The target was a DUF5953 family protein from Archangiaceae, possibly a single domain of it. The site spanned several strands and their neighbouring loops, and the binder was a 113-residue nanobody.

Target sequence: MTATSRSLSLVAYAPALTRDDGRPLTIVHGMERAFPGLHLGWMISEEGQRIPLQERDAFVSRERKDGGFPLLRNGDDRFRVTVTGWERPAGTSPGGQAQFEVHANLPLNVGGMAAADVLEAVGEGARAFWGHVDPGGRSTP

Starting nanobody: EVQLVESGGGVVQPGGSLRLSCVASRINFSFSQMAWYRQTPGNQRDWLATITQSGRTSYADSVKGRFTVSRDNAKNTVYLQMNSLRPEDTALYYCRDNVGDYWGQGTLVTVSS

The predicted pose of the binder on its target:
């Protein structure tokens, strides 16, 4: 049976990250500010495990795998929020320059205004110049 | 609804090769982190390989050098090429979308002499 939970996915496109770019941390902080109680303090490892981050801000600022930042989430399986980003290579983007793609997903079960505020924080934090929002689906546990 | 459907399992002799496929529907596949797992009776699912949204791959030590994960975003498909198969590779093989936490039904691989 399909769950009644709804979600939204945002894909945002922005200029590629530079070496000392603060935008990944700005995105994370912006999301948390936009929704009080949200804490993006875990990552999803390449082994698919939820790993708590001891020094989350430092980790997000330091990690640049794929020209981006790690796949982060909050700790609540009933209200799952995720965010990640990576470099989109030159030649596959408008203008021929590498770009930073940011992906965020969050549930709508707490109200559309709160979801919109979080998504706006992602776009502003990334300094996105283009993006789209799509309905998401998920299986319930 | 989201569906992940594995195929390509079968019976093979030791040293043989198989290529598994996992076709995804109704997810934003190009933005998913896809992974392969396997499970034997009475045990937890073991992680085998992951391919990230950008195409970077990682492998469990037990399969490194023998298994290769790849993806074709145009076909919403992730693959697992398995070479030099051993009897201990006998298992039910699953694909997973690590972002959405969706699993397939599994495809059985049997390696026996």
């Amino acid at each position: 049976m399909t769950a009644t939970s709804r979600s939204l996915s945002l894909v945002a496109y922005a200029p590629a990250l530079t070496r000392d770019d603060g935008r990944p941390l700005t995105i994370v902080h912006g999301m948390e500010r936009a929704f009080p109680g949200l804490h993006l303090g875990w990552m999803i490892s390449e082994e698919g495990q939820r790993i708590p981050l001891q020094e989350r801000d430092a980790f997000v600022s330091r990690e640049r795998k794929d020209g981006g930042f790690p796949l982060l989430r909050n700790g609540d399986d009933r209200f799952r929020v995720t965010v990640t980003g990576w470099e989109r290579p030159a030649g596959t983007s408008p203008g021929g320059q590498a770009q930073f793609e940011v992906h965020a997903n969050l549930p709508l079960n707490v109200g559309g205004m709160a979801a919109a505020d979080v998504l706006e924080a992602v776009g502003e934090g990334a300094r996105a110049f283009w993006g789209h929002v799509d309905p998401g689906g998920r299986s319930t546990p | 609804e989201v569906q992940l459907v594995e195929s390509g399992g079968g019976v093979v002799q030791p040293g043989g090769s198989l290529r598994l496929s996992c076709v995804a529907s109704r997810i934003n596949f190009s933005f998913s982190q896809m992974a392969w797992y396997r499970q034997t009776p009475g045990n937890q699912r073991d992680w085998l390989a992951t391919i990230t949204q950008s195409g970077r791959t990682s492998y469990a030590d037990s399969v490194k050098g023998r298994f290769t994960v790849s993806r074709d975003n145009a076909k919403n498909t992730v693959y697992l090429q398995m070479n030099s198969l051993r009897p201990e590779d006998t298992a039910l093989y699953y694909c997973r979308d690590n972002v959405g936490d969706y699993w397939g039904q599994g495809t059985l691989v049997t390696v026996s002499s």

Residues are numbered sequentially along each chain, without antibody-specific numbering. All structures and binding effects here were computed, and none was measured.

In the starting model, CDR1 lay against the target's Val11 and His103, CDR2 against its Asp66 and Trp86, and CDR3 against its Gly48, Leu71 and Arg80. Framework and CDR2 residues held the target's Glu46–Glu47 loop. Each design added mutations to the template, the best sequence up to that point.

## Design 1: positions 52 and 101

T52S shortened a CDR2 threonine that grazed target Glu46 and Asp66, and D101P replaced a CDR3 aspartate that brushed target Arg80. The sequence containing both was predicted to bind about as tightly as the template, which was kept. Ser52 still grazed Asp66, and Pro101 had no lasting contact. Binder Tyr102 gained a hydrogen bond to target Arg80, while binder Trp47 lost its hold on target Glu46. Neither original side chain seemed essential.

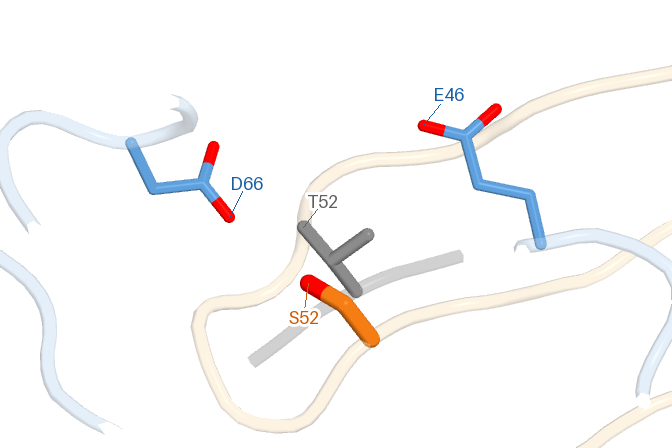
T52S near target Glu46 and Asp66, with the old side chain gray, the new one orange and target residues blue. Here and below, any dashes link polar atoms that lie close in one sampled model; the text goes by what most predictions agree on, which may be fewer bonds.

## Design 2: positions 96 and 102

In CDR3, R96K replaced an arginine that hydrogen-bonded to the backbone of target Gly48, and Y102F changed a tyrosine with no steady contact. With these mutations, the modelled binder appeared to bind just as tightly, and the template stood. Lys96 only skimmed Gly48, but Phe102 packed on target Thr4 and Ser5, and binder Asp101 formed a salt bridge with target Arg80. These gains may have offset the lost hydrogen bond.

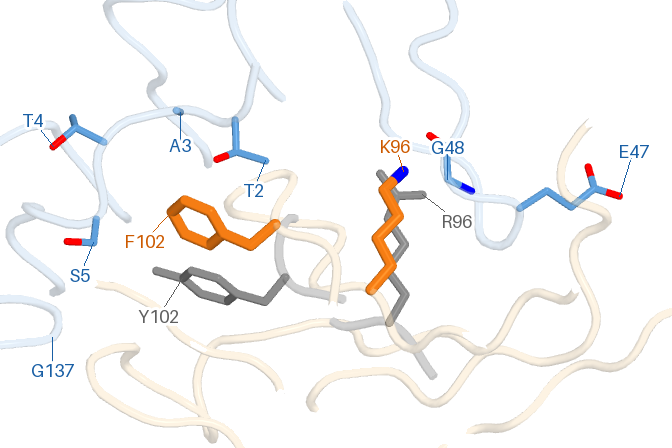
R96K and Y102F with target Gly48, Thr4 and Ser5.

## Design 3: positions 53 and 98

Q53P replaced a CDR2 glutamine resting on target Trp86. N98L replaced a CDR3 asparagine in loose contact with target Ile44, Ser45, Glu46 and Gly48. The pair probably made little difference to predicted binding and was not adopted. Pro53 kept the Trp86 contact, while Leu98 packed on Gly48 and bonded through its backbone to target Arg80. Binder Gly100 lost its own bond to Arg80, suggesting an exchange of contacts with little net gain.

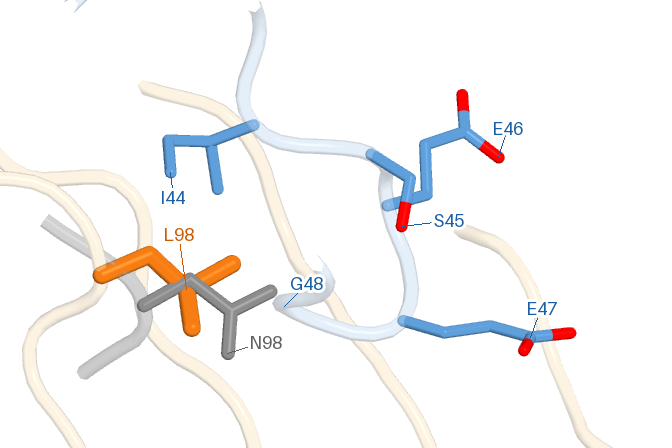
N98L beside target Ile44 through Gly48.

## Design 4: positions 31 and 33

In CDR1, F31I replaced the phenylalanine packed on target Val11 and His103, and Q33K replaced a glutamine that lightly met target Ile44, Ser45, Glu46 and Leu71. In the computational screen, the pair was predicted to weaken binding greatly and was discarded. No reliable pose emerged. Branched isoleucine may have fitted the ring's space poorly, or lysine may have brought charge too near the nonpolar Leu71.

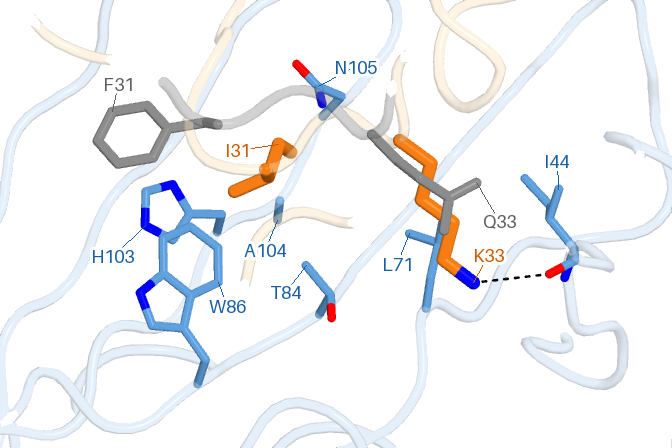
F31I and Q33K with target His103, Ile44 and Leu71.

## Design 5: positions 30, 31 and 96

S30I changed a CDR1 serine at the edge of target Trp86. F31E replaced the ring on target Val11 and His103, and R96Q replaced the arginine bonded to target Gly48. The predicted effect was strongly unfavorable, so none was kept. The complex could not be modelled with confidence. Burying a carboxylate against valine would be costly, though either of the other mutations could also have contributed.

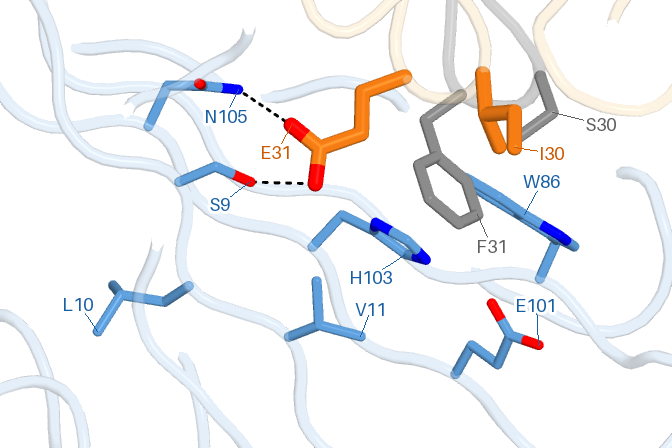
S30I and F31E near target Val11, Trp86 and His103.

## Design 6: positions 101 and 102

D101W put a large aromatic in place of the aspartate that brushed target Arg80, and Y102Q replaced a tyrosine without a stable partner. The sequence containing them was predicted to bind far more loosely and was dropped. It gave no dependable pose, and the sparse original contacts did not explain the loss. A change in the shape of CDR3 was one possibility.

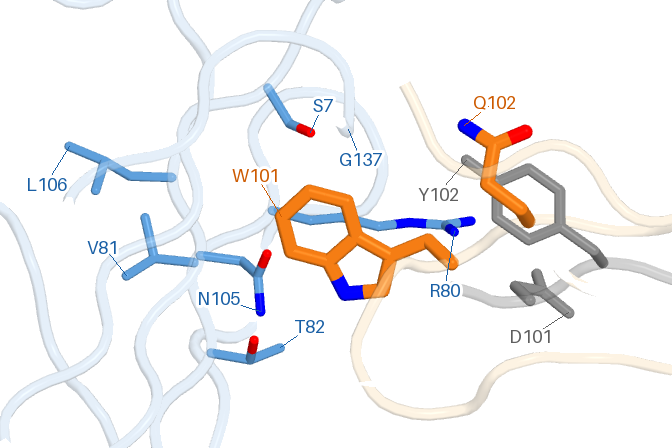
D101W and Y102Q near target Arg80, Thr82 and Ser7.

## Design 7: positions 30, 31 and 54

S30A trimmed the serine bordering target Trp86, and F31L replaced the ring on target Val11 and His103. S54P replaced a CDR2 serine that hydrogen-bonded to target Asp66 and packed on both it and Trp86. With all three, the binder appeared to bind about as tightly in the model, leaving the template unchanged. Ala30 had no steady contact, Leu31 packed on His103 alone, and Pro54 still lay against Asp66 and Trp86. Neither an aromatic ring at 31 nor a hydroxyl at 54 therefore seemed strictly necessary.

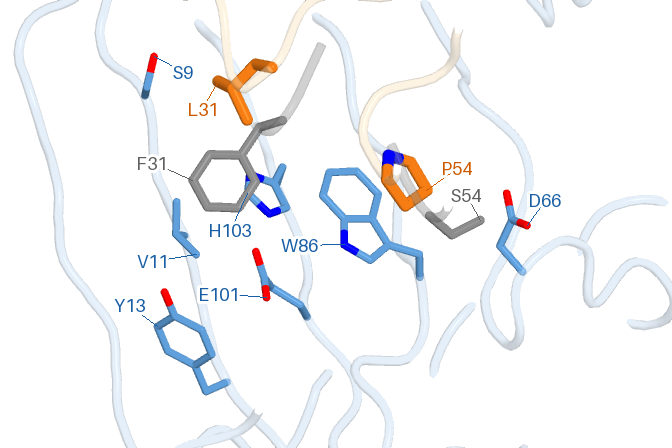
F31L and S54P with target Val11, His103, Asp66 and Trp86.

## Design 8: positions 33 and 96

Q33S shortened the glutamine that skimmed target Leu71 and Ile44 through Glu46, and R96S removed the arginine's reach to target Gly48. Together they probably impaired binding severely, according to the prediction, and were set aside. No trustworthy pose was found. Lysine had been tolerated at 96, whereas glutamine and serine both appeared in much poorer designs. A long, positive side chain may suit this acidic target loop, although 96 was never changed alone.

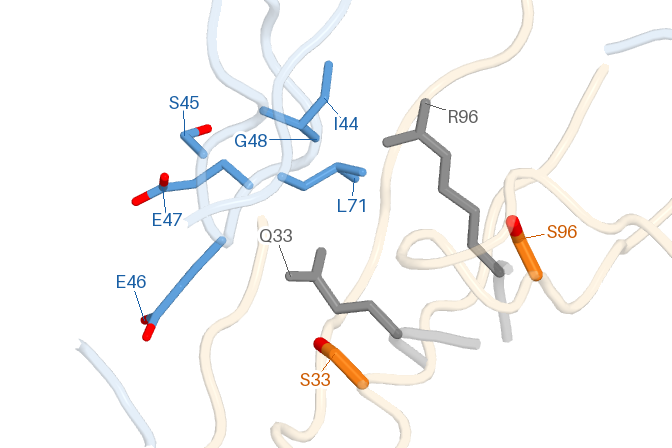
Q33S and R96S beside target Ile44 through Gly48 and Leu71.

## Design 9: positions 98 and 99

N98L again replaced the asparagine lying loosely along the target loop ending at Gly48. V99T added polarity in place of a CDR3 valine packed on target Leu71. The screen predicted stronger binding, and this design became the template. Leu98 packed on Gly48, while Thr99 made only light contacts, including target Leu71, Thr82 and Asn105. Binder Phe31 gained a backbone hydrogen bond to target His103, and binder Thr52 bonded to target Asp66. The nanobody may have seated better overall, but N98L had brought no gain alongside Q53P, so the credit stayed with the pair.

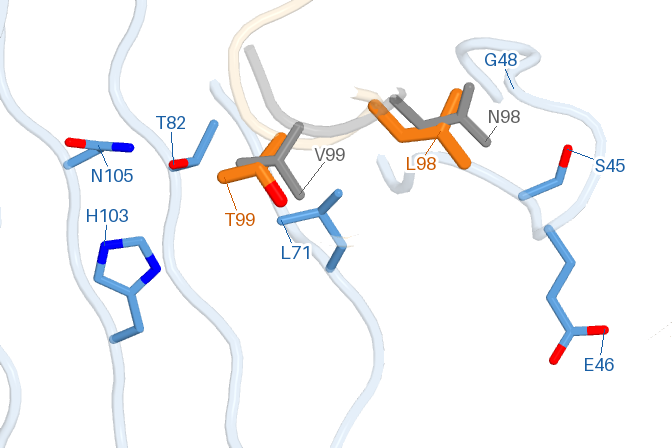
N98L and V99T with target Gly48, Leu71, Thr82 and Asn105.

## Design 10: positions 28 and 32

In CDR1, N28L replaced an asparagine hydrogen-bonded to target Ser9, and S32R lengthened a serine with no regular contact. The computed effect on binding was about nil, and the template was retained. Leu28 packed on target Ser9 and Asp134. Arg32 bonded to target Ser9 and Asn105 and lay against His103. Binder Phe31 lost its backbone bond to His103, however, and binder Arg56 its packing on target Asp66, so gains and losses may have cancelled.

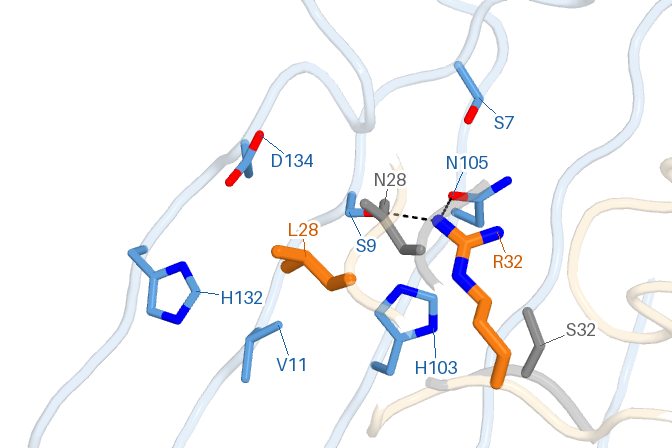
N28L and S32R with target Ser9, His103, Asn105 and Asp134.

## Design 11: positions 53 and 98

Q53R enlarged the residue on target Trp86, and L98Y enlarged the one on target Gly48. The sequence containing them was predicted to bind more loosely and was not kept. Arg53 bonded to target Thr84 and the Asp66 backbone, and Tyr98 to the backbones of target Glu46 and Gly48. Yet the pose shifted, and binder Phe31 lost its packing on target Val11 and its bond to His103. The added bulk may have bought local bonds at the expense of the wider fit.

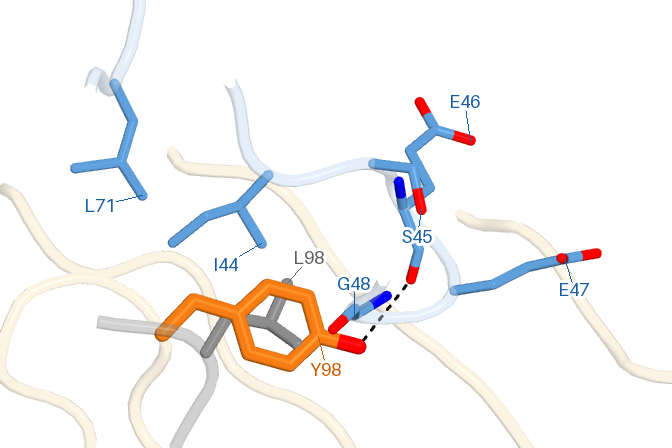
L98Y beside target Ile44, Glu46 and Gly48.

## Design 12: positions 28, 32 and 33

N28L and S32R again replaced the asparagine bonded to target Ser9 and the unengaged serine. Q33Y also replaced a glutamine that now grazed only target Ser45 and Glu46. With these three, the modelled binder appeared to bind more tightly, and it became the template. Leu28 packed on target Ser9 and Asp134, Arg32 bonded to target Ser9 and Asn105, and Tyr33 packed on target Leu71. Only Q33Y separated this sequence from design 10, so it accounted for the gain in this background, probably by covering the leucine with a broad ring.

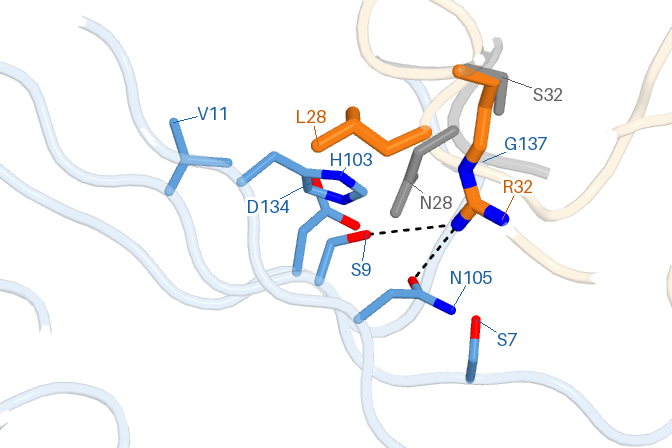
N28L and S32R near target Ser9, Asn105 and Asp134.

## Design 13: positions 33 and 53

Y33Q took the ring off target Leu71, and Q53F put a ring in place of the glutamine on target Trp86. The computation indicated that the pair probably impaired binding greatly, so the template stayed. Gln33 only brushed target Ser45 and Glu46, while Phe53 packed on target Asp66 and Trp86. The pose moved, pulling binder Leu28 off target Ser9 and binder Phe31 off target Val11. Design 10 differed only at 53 and had fared much better, so the bulk of Phe53 likely added to the cost of losing tyrosine.

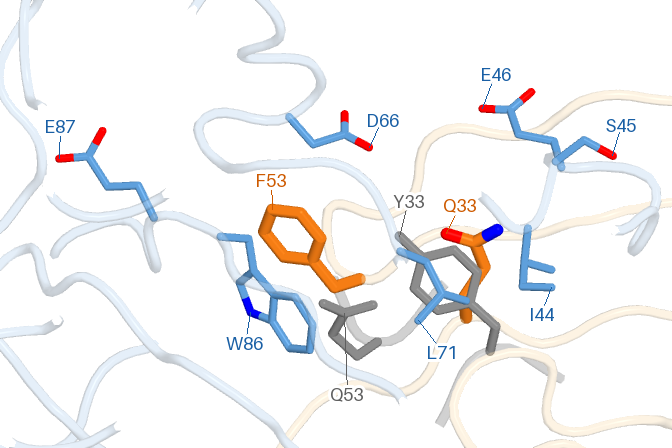
Y33Q and Q53F with target Leu71, Asp66 and Trp86.

## Design 14: positions 31 and 53

F31K put a charge in place of the ring on target Val11 and His103, and Q53Y replaced the glutamine on target Trp86. In the screen, these were predicted to weaken binding sharply, and neither was retained. The model settled on no credible pose. Charge at 31 and bulk at 53 had each accompanied earlier losses, so either could have been responsible.

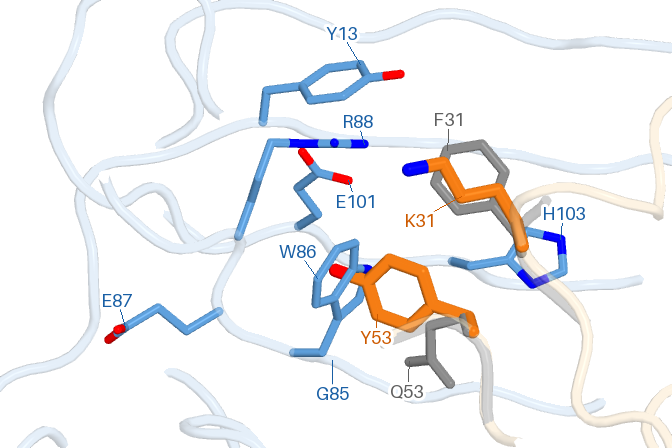
F31K and Q53Y, laid onto the template's pose, near target His103 and Trp86.

## Design 15: positions 53 and 54

Q53P replaced the glutamine on target Trp86, and S54P replaced the serine that bonded to target Asp66 and packed on both residues. The predicted effect was favorable, making this the new template. Both prolines packed on Trp86, and Pro54 also met Asp66. Binder Tyr33 gained packing and a hydrogen bond with target Thr84. Proline rings sit well against tryptophan, and two together may have stiffened CDR2 in a suitable shape. Each had appeared separately in a neutral design, so the benefit may have needed both, or the revised CDR1.

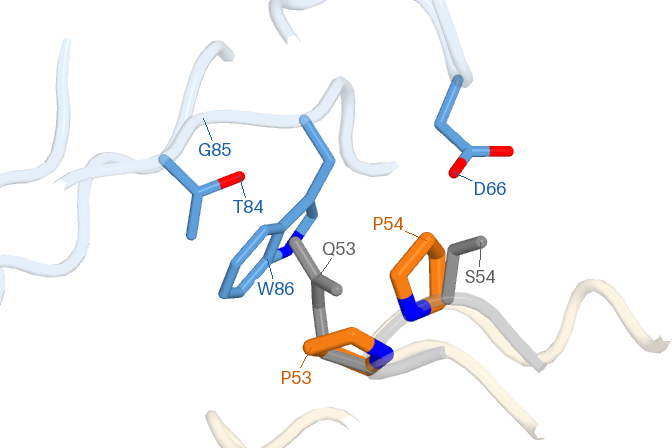
Q53P and S54P with target Asp66, Thr84 and Trp86.

## Design 16: positions 26, 99 and 102

R26S shortened a CDR1 arginine that skimmed target Gly136 and Gly137, and T99E replaced a threonine whose backbone now bonded to target Arg80. Y102S removed a ring that by now packed on target Thr4 and bonded to the Ser5 backbone. The resulting sequence was predicted to bind more loosely and was passed over. Neither serine held a contact. Glu99 bonded to target His103 and packed on Leu71, and binder Asp101 paired with target Arg80. These gains apparently could not cover the lost contacts or the cost of placing charge beside leucine.

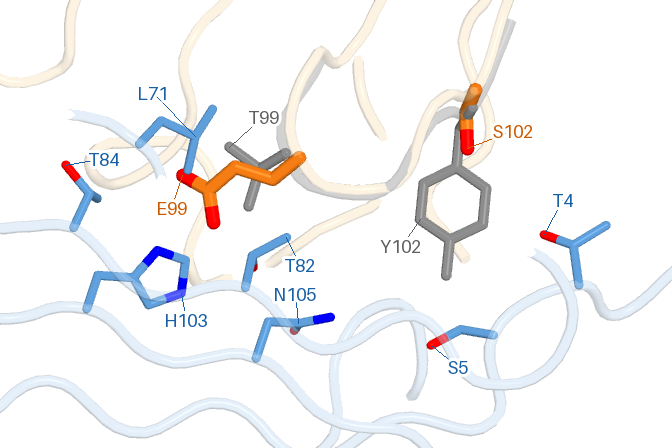
T99E and Y102S with target Leu71, His103, Thr4 and Ser5.

## Design 17: positions 53 and 98

P53R replaced a proline on target Trp86, and L98F replaced the leucine that packed on target Gly48 and bonded through its backbone to Arg80. With both, the binder appeared in the model to bind far less tightly, and the template was kept. Arg53 reached the target's Asp66 backbone, and Phe98 spread over target Ile44, Glu47 and Gly48. The pose shifted, costing binder Leu28 its packing and binder Arg32 its bond to target Asn105. As in design 11, enlarging both positions seemed to dislodge CDR1, with neither mutation isolated as the cause.

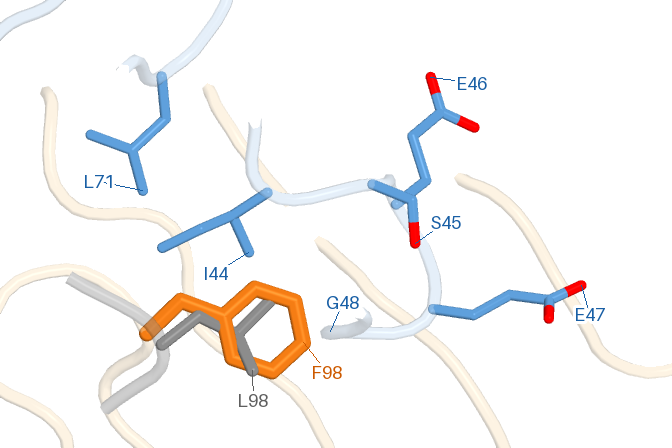
L98F beside target Ile44, Glu47 and Gly48.

## Design 18: positions 52, 54 and 56

In CDR2, T52D replaced the threonine grazing target Asp66, and P54H replaced the proline on target Asp66 and Trp86. R56V removed an arginine that formed salt bridges with target Glu46 and Asp66, despite lying close to target Lys65. The three probably impaired predicted binding severely and were not adopted. Asp52 faced the like charge of Asp66, Val56 had no stable contact, and His54 met target Trp86 and Arg88. The pose changed, and binder Tyr33 left target Leu71 and Thr84. Trading salt bridges for repulsion was a likely cause.

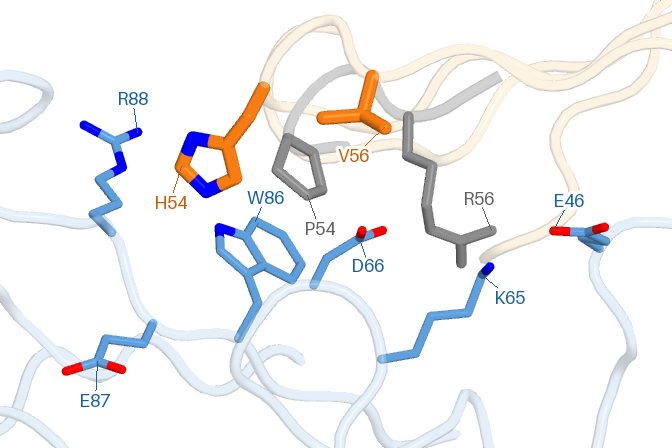
P54H and R56V with target Glu46, Asp66, Trp86 and Arg88.

## The resulting nanobody

Design 15 was the best overall, carrying N28L, S32R, Q33Y, Q53P, S54P, N98L and V99T. It had a confidently modelled interface and was predicted to bind far better than the starting nanobody.

Final sequence: EVQLVESGGGVVQPGGSLRLSCVASRILFSFRYMAWYRQTPGNQRDWLATITPPGRTSYADSVKGRFTVSRDNAKNTVYLQMNSLRPEDTALYYCRDLTGDYWGQGTLVTVSS

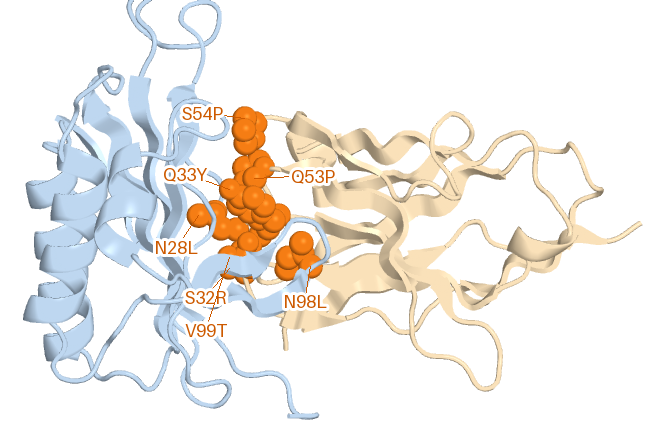
The final complex, with the target pale blue, the binder pale orange and side chains that differ from the start as orange spheres.

The predictions favored nonpolar cover for the target's strands: binder Phe31 over target Val11, Trp86 and His103, and binder Tyr33 over target Leu71 and Thr84. Tyr33 was the clearest single gain, and leucine was tolerated at 31. Binder Leu28 and Arg32 extended the contact to target Ser9, Asn105 and Asp134, without a benefit as a pair alone. Compact prolines at binder positions 53 and 54 suited target Trp86.

Around the target's acidic residues, the predictions favored positive charge and hydrogen bonding. Binder Arg56 bridged target Glu46 and Asp66, and binder Arg96 reached the Gly48 backbone. Binder Tyr37, Trp47, Thr50 and Ser58 held the target's Glu46–Glu47 loop but were never varied. In CDR3, the favored combination was Leu98 and Thr99 at target Gly48 and Arg80, with an aromatic at 102 against target Thr4 and Ser5.

The binder features to avoid, all inferred from combined mutations, were charge or isoleucine at 31, large side chains at 53, aromatics at 98, neutral replacements at 56 or 96, and an acid facing target Asp66. Extra local contacts did not pay off in the predictions when they came with a shift that pulled CDR1 off the target's strands.